Nanobody side chains against a TipAS domain

The target is a TipAS antibiotic-recognition domain-containing protein from Calidithermus, possibly just one domain of it. Its site combines helical surfaces with glycine-containing loops, and the binder is a nanobody.

Target sequence: MKPLDELFREAGEAHHRAFAHAGGDDPQWPRWYAEYLHPRLQAYARRPLGREELAEWLARMGREVQGPGWPAQYARRFSEEYGRE

Starting nanobody: QVQLQESGGGLVQAGGSLRLSCAASGSIYDYYYMGWYRQAPGKQRELVAVIEDDEIEYADSVKGRFTISRDNAKNTVYLQMDSLRPEDTAVYYCNALSWDDPNKAYWGQGTQVTVSS

Backbone model:
Amino acid sequence: MKPLDELFREAGEAHHRAFAHAGGDDPQWPRWYAEYLHPRLQAYARRPLGREELAEWLARMGREVQGPGWPAQYARRFSEEYGRE
Amino acid sequence: QVQLQESGGGLVQAGGSLRLSCAASGSIYDYYYMGWYRQAPGKQRELVAVIEDDEIEYADSVKGRFTISRDNAKNTVYLQMDSLRPEDTAVYYCNALSWDDPNKAYWGQGTQVTVSS
Repeated sequence: MKPLDELFREAGEAHHRAFAHAGGDDPQWPRWYAEYLHPRLQAYARRPLGREELAEWLARMGREVQGPGWPAQYARRFSEEYGRE
Repeated sequence: QVQLQESGGGLVQAGGSLRLSCAASGSIYDYYYMGWYRQAPGKQRELVAVIEDDEIEYADSVKGRFTISRDNAKNTVYLQMDSLRPEDTAVYYCNALSWDDPNKAYWGQGTQVTVSS
């Protein structure tokens, strides 16, 4: 099972490729990421996560997380809030 | 704020060569992924070449003629364009994926490459 920060990096790379033709802008990025991550994040969570819950969490992360290295920061936040203890 | 600056574009005859450069500036930690896209009049922006660590991908239309490379010490990516054809005429854009925001990629303003017959 890959490190969670690597999974978020992978999602970032996939998002960029999907929106390169549109100039990189995606106002609905939390929904896009939630679709990508939903099947991939279940093993890291203590309980099943829905796509809508994940999209809402991602939107909140976009508002709350500041500073460098968003994949590692999101991985830490996800583990704190949803991770298996 | 990160800025990308392309240089090296211009007018060249078919069969000629150009070398594009893209220097990144500003307060950014790391470019994980850098590359070149192009947009010809009336067409969508298309991938030309991308470099991710040691892995390189080229569009089929440029394989064997274009070479992407990166100088990590200078935070600069290059596109060597050989055997240029009129259909390579386009605005070439440098692109970088930043790790400071999940919905943020950086694009240069573009540099015009014009290949005459």

Numbering runs sequentially along each chain rather than by an antibody scheme. All structures and changes in binding described here are computed predictions, not measurements.

The target's helices supply E13, H15, H16, R17, W29, Y33, W70 and Y74, while its loops supply A20 through D26, G67 and P68. The nanobody initially covers these mainly with CDR3, helped by CDR1, CDR2 and framework residues. Replacements are always in the nanobody, and each variant is built on and compared with the template, the best design so far.

What does Y32N + N95L + P102W + N103L do to the starting design? The variant ranks far lower, and no reliable pose emerges. In CDR3, P102 had nestled against target W29, Y33, W70 and Y74, while N95 and N103 hydrogen-bonded to target H16 and the D26 backbone. Leucine side chains cannot make those bonds and tryptophan may crowd the aromatic cluster, but the effects cannot be separated.

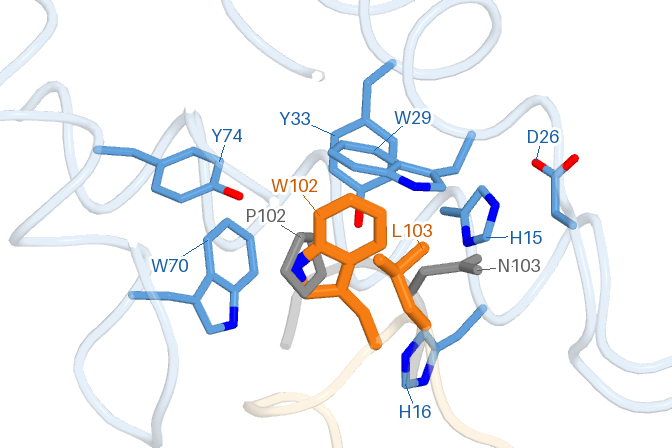
P102W + N103L near target W29, Y33 and W70, with old side chains gray, new ones orange and target residues blue. Here and below, any dashes link polar atoms that lie close in one sampled model; the text counts only contacts that most of the models share.

How does D101L + A105G fare in CDR3? It ranks higher and becomes the template. Both old residues only grazed the target. Now the L101 backbone hydrogen-bonds to target H16, and G105 bonds to the target's G23 backbone and D25, although CDR3 gives up its backbone pairing with target G69 and W70. Losing alanine's methyl plausibly lets the main chains approach more closely.

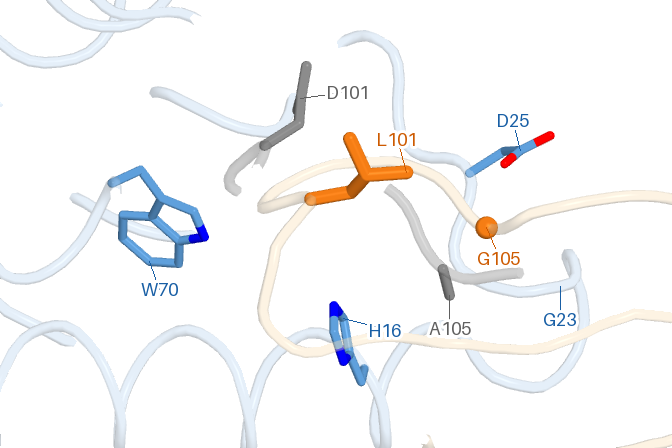
D101L + A105G with target H16, G23, D25 and W70.

What follows from Y33R + D100K + K104N + G105V? This set is predicted to be very harmful, leaving the pose uncertain. The nanobody's Y33, in CDR1, had rested on target H16 and R17, where another arginine could be repelled. Valine may also obstruct the close approach of G105 to the target's G23 loop.

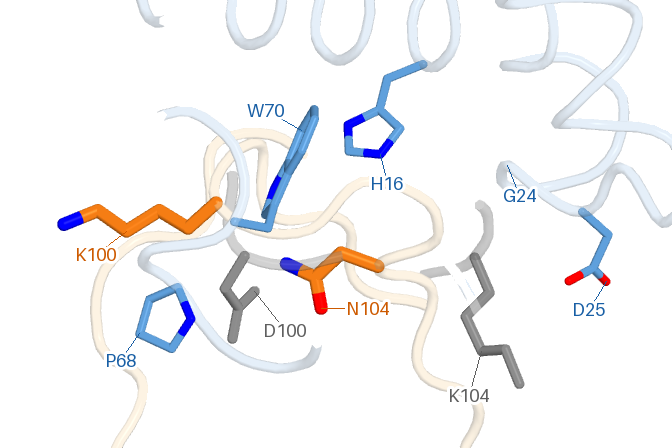
D100K + K104N with target G24, D25 and P68.

Does N95D + D100H change the ranking? It ranks lower, and the pose shifts. H100 lies against target P68 as aspartate did, but residue 95 trades its hydrogen bond to the target's G23 backbone for one to H16. Framework Y37 also loses its hold on target A20 and G23. A neutral amide, able to donate a hydrogen bond, may suit this loop better than a carboxylate.

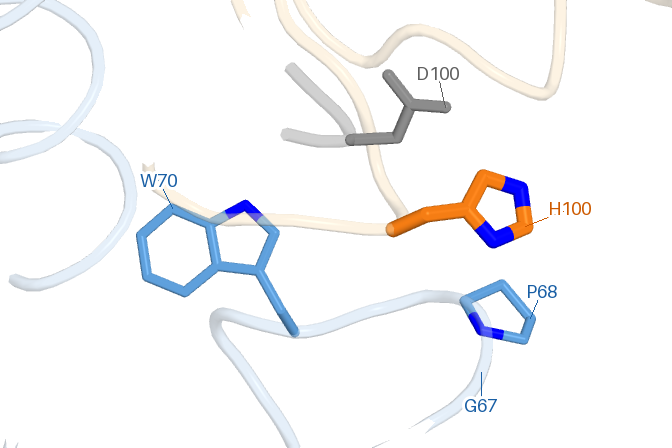
D100H with target G67, P68 and W70.

What is expected of L97V + N103R? The pair is expected to hurt. Leucine spanned target H16, G23 and G24, whereas the shorter valine reaches only H16. R103 keeps the contacts with target D26 and W29, but nanobody residues 104 and 105 lose their backbone pairing with G24 and G23, suggesting a loosened grip on that loop.

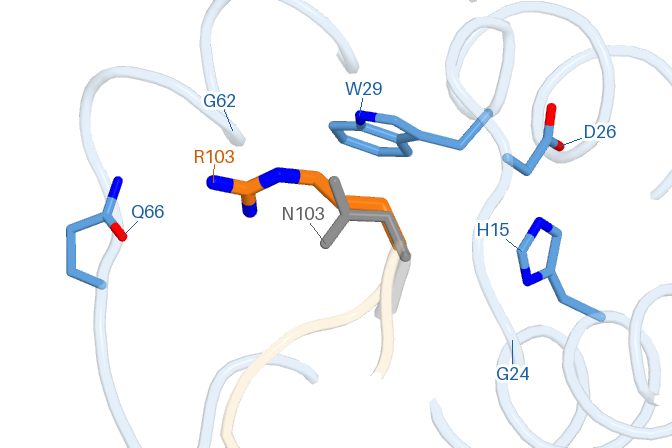
N103R with target H15, D26 and W29.

Where does W99R + L101T leave the design? It ranks below the template. R99 retains the backbone hydrogen bond to target W70 but loses tryptophan's packing on R9 and E13, and T101 loses the backbone bond to target H16. Either loss could be responsible.

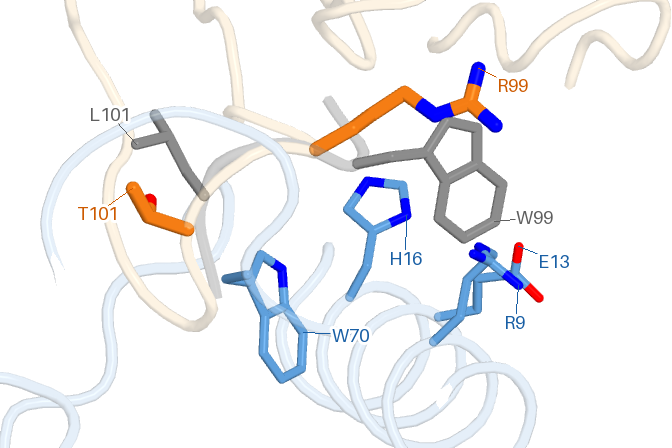
W99R + L101T with target R9, E13, H16 and W70.

What happens in CDR1 with I28T + Y32F? The pair is predicted to be harmless, with no clear gain, so the template stays. Position 28 has no consistent target contact before or after. The ring at 32, stripped of its hydroxyl, moves from target E13 onto H16 and R17.

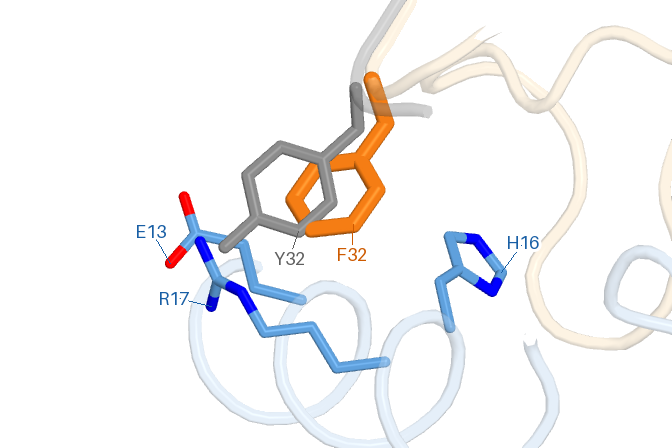
Y32F with target E13, H16 and R17.

How does L97I + K104G compare? It ranks higher and is carried forward. Isoleucine covers target H16, G23 and G24 just as leucine did. G104 gives up lysine's contact with target D25 but keeps the backbone bond to G24, while neighboring N103 now touches target H15 and bonds to the D26 backbone through its side chain. Glycine's flexibility may help CDR3 settle, though neither replacement is tested alone.

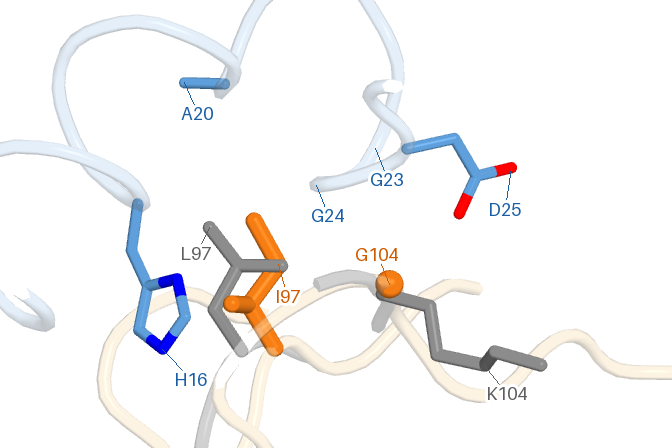
L97I + K104G with target H16, G23, G24 and D25.

What comes of Y33Q + G105W? The variant ranks far lower. Tryptophan spreads over target H15, G24, D25, D26 and W29, yet Q33 only brushes the target's A20, where tyrosine had packed. Hydrogen bonds from nanobody Y32 to target R17 and from L101 to target H16 also disappear. The added surface apparently fails to repay those losses.

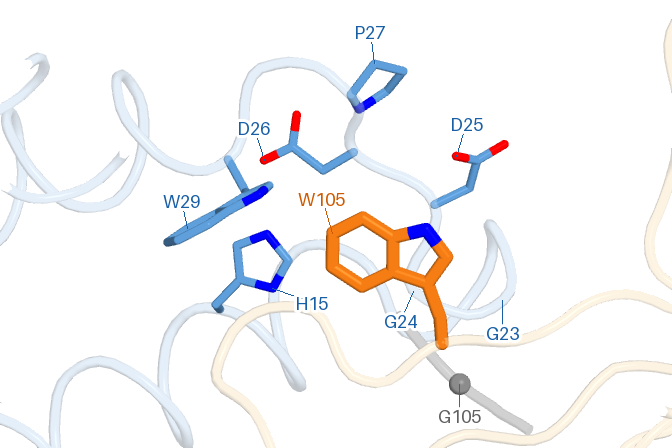
G105W with target H15, G24, D25, D26 and W29.

What about I97V + L101Y + N103S + G104E? Together they are expected to hurt. Y101 bonds to target W29 instead of H16, and S103 bonds to the target's G24 and D26 backbone. However, valine again falls short of target G23 and G24, and E104 loses the backbone bond to G24, perhaps because its charge is unwelcome beside target D25.

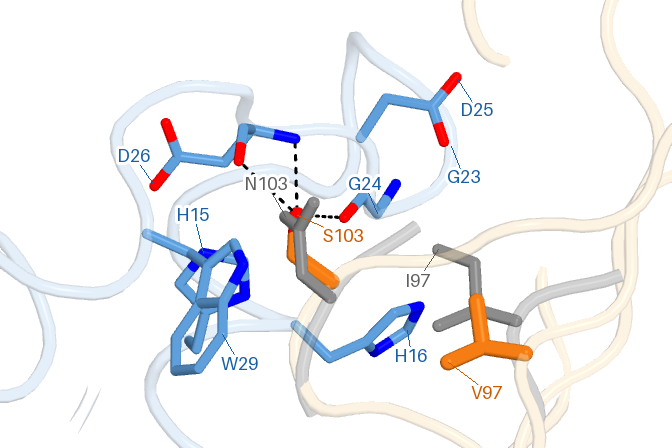
I97V + N103S with target H16, G23, G24, D26 and W29.

Does Y32H + E52K make a difference? The ranking is about level, and the template is kept. H32 hydrogen-bonds to target H16 where tyrosine bonded to R17. In CDR2, E52 had only fleeting contact with target R17 in this template, which may explain why reversing its charge is tolerated.

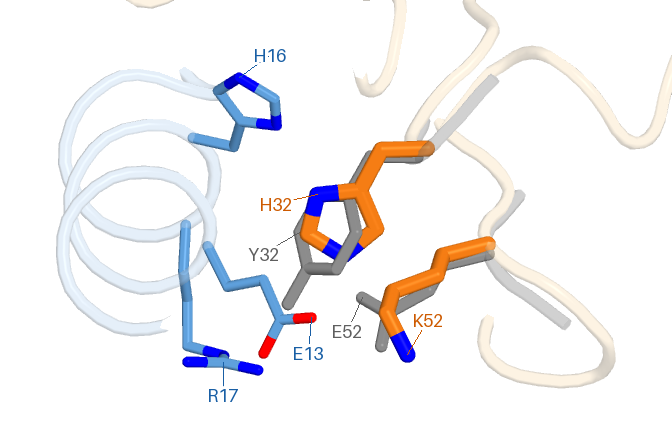
Y32H + E52K with target E13, H16 and R17.

What is the effect of L101F + P102Y? It is predicted to be very harmful. Both residues keep their backbone bonds, to target H16 and Y33 respectively, and Y102 adds one to target G62. Elsewhere, the bonds from nanobody Y32 to target R17 and from G105 to target D25 vanish. The contacts hardly explain so large a drop, but proline's rigid ring may be shaping CDR3.

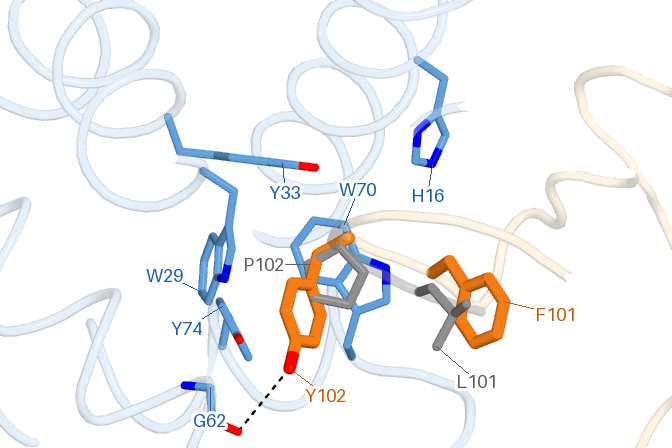
L101F + P102Y with target H16, W29, Y33, G62 and W70.

How does the template take Y32N + N95D + L101P + N103R? The variant ranks far lower and has no dependable pose. Proline lacks a backbone NH, which could cost residue 101 its bond to target H16. The other replacements remove side chains that hydrogen-bonded to target R17, G23 and D26.

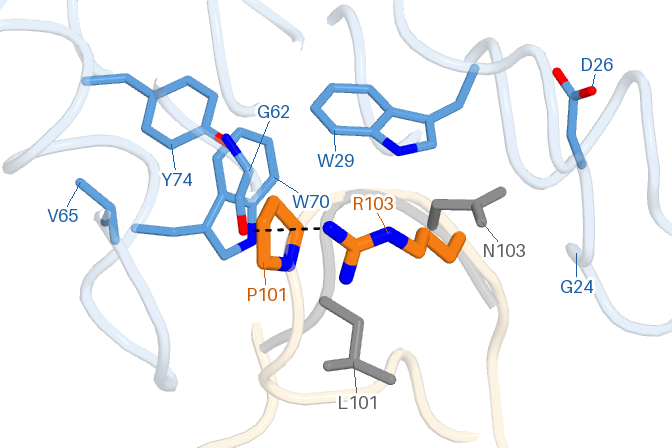
L101P + N103R with target G24, D26, W29 and W70.

What is predicted for Y32E + I97H + S98N + D100M? These are expected to hurt badly, and the nanobody cannot be placed with confidence. Nanobody Y32 and I97 had both covered target H16, so exchanging them for a charged and a polar side chain may strip away central packing.

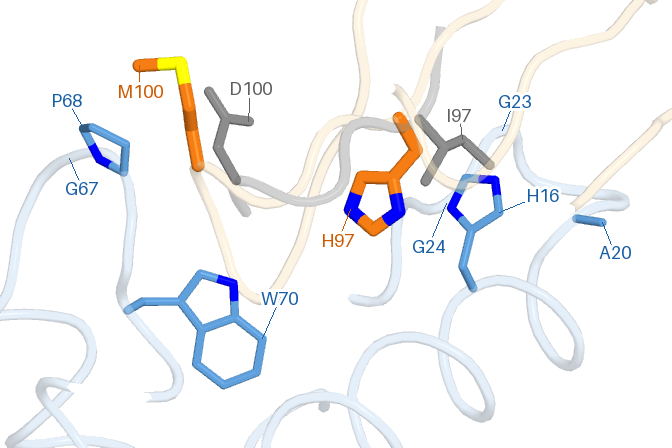
I97H + D100M with target H16, G23, G24 and P68.

How does Y32E + Y33G + S98G + G105R rank? It ranks far lower, with no trustworthy pose. CDR1 loses the rings that lay along target H16, R17 and A20. Arginine at 105 might seem suited to target D25, but the template's bond there uses the nanobody's backbone, which a long side chain could displace.

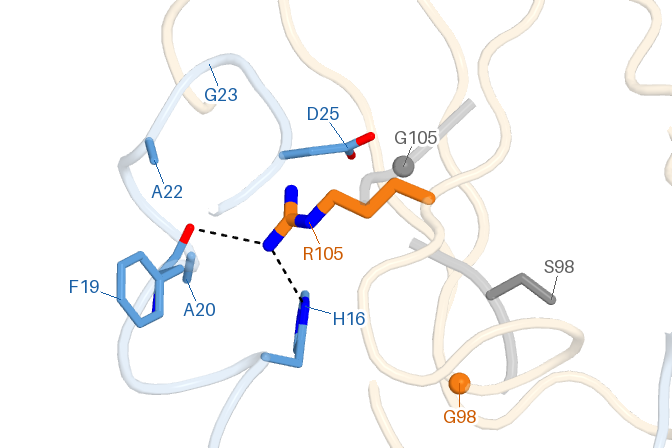
S98G + G105R with target H16, G23 and D25.

And W99R + D100S + G104P + G105M? The combination is predicted to be very harmful, and its pose is unresolved. The two glycines had bonded to target G24 and D25 through their main chain. Proline's constraint and methionine's bulk could disrupt that fit, though the other replacements may contribute.

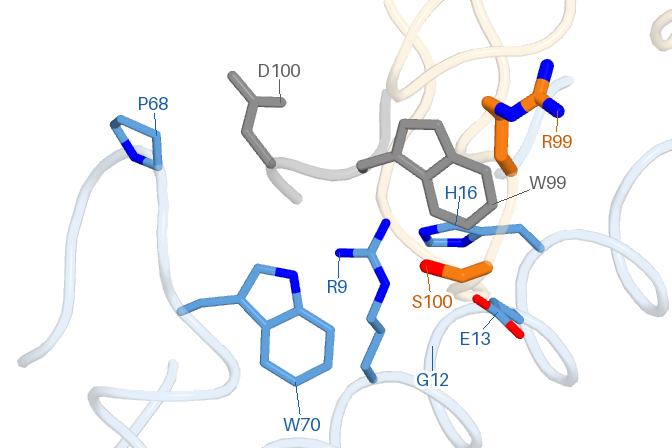
W99R + D100S near target E13, P68 and W70, with the variant laid onto the earlier design's pose.

What does D100N + N103A bring? It ranks lower. N100 still rests on target P68 and adds G67. A103 keeps only target W29, giving up H15 and the bond to D26, and nanobody G105 loses its bond to target D25. The missing amide at 103 is the likelier cause.

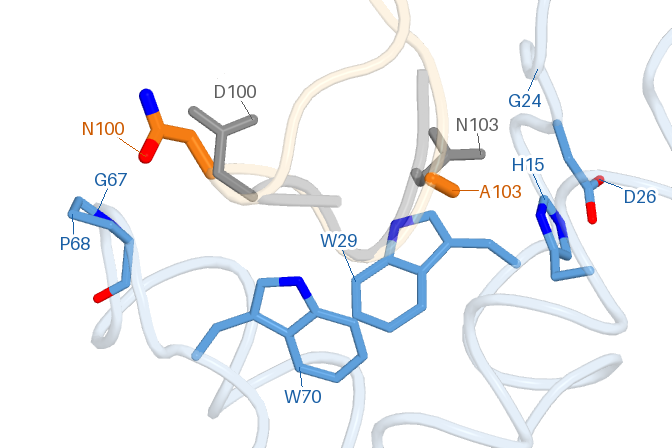
D100N + N103A with target H15, D26, W29 and P68.

What is the outcome of Y31I + Y32F + D53E + W99R? It ranks far higher and becomes the template. R99 forms a salt bridge with target E13 while keeping its backbone bond to W70. F32 loses the hydrogen bond to target R17 but lies across E13, H16 and R17, and nanobody S98 gains a backbone bond to H16. Residues 31 and 53 make no lasting target contact. Earlier, Y32F appeared in a neutral variant and W99R in lower-ranked ones, without this salt bridge, so any benefit seems to depend on context.

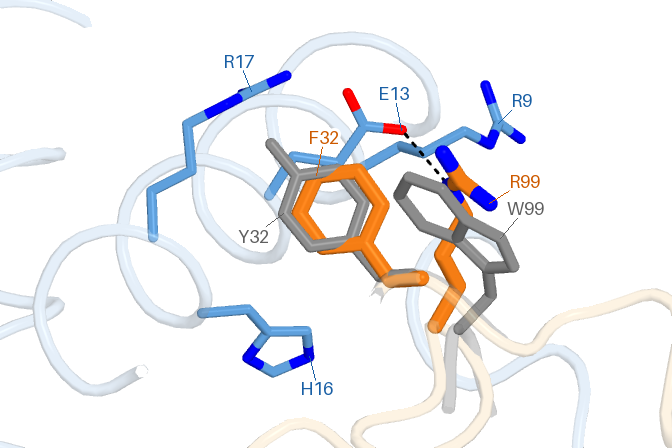
Y32F + W99R with target R9, E13, H16 and R17.

This last variant is the best overall and ranks far higher than the start. It carries Y31I + Y32F + D53E + L97I + W99R + D101L + K104G + A105G.

Final nanobody: QVQLQESGGGLVQAGGSLRLSCAASGSIYDIFYMGWYRQAPGKQRELVAVIEEDEIEYADSVKGRFTISRDNAKNTVYLQMDSLRPEDTAVYYCNAISRDLPNGGYWGQGTQVTVSS

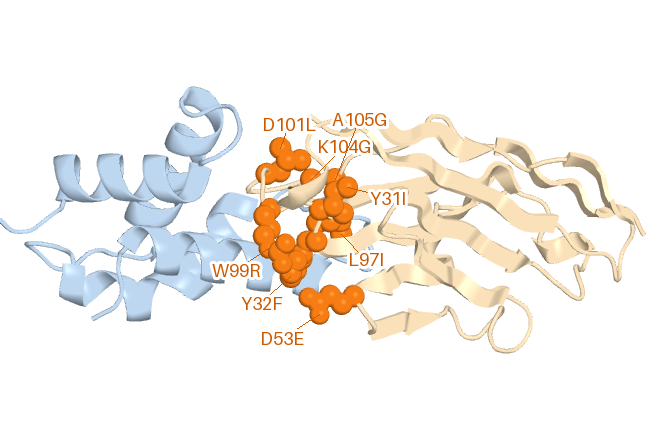
The final complex, with the target pale blue, the nanobody pale orange and side chains that differ from the start as orange spheres.

Along the target's E13 to A20 stretch, the predictions favor rings at nanobody positions 32 and 33, with isoleucine or leucine at 97 reaching from target H16 to G23 and G24. Arginine at 99 suits the final design, where it pairs with target E13. Nanobody E52 pairs with target R17 there, although it was dispensable earlier.

At the target's G23 to D26 loop, they favor close backbone contact: glycines at nanobody 104 and 105, neutral asparagines at 95 and 103, and framework Y37 and W107 alongside. They also favor keeping the nanobody's D100 against target P68, L101 with its backbone bonded to target H16, and compact P102 against target W29 and W70.

The predictions count against bulk at nanobody 102 or 105, valine at 97, proline at 101 or 104, and losing the ring at 33 or the amide at 95 or 103. Since every replacement came with others, these preferences are inferences from the pattern across variants.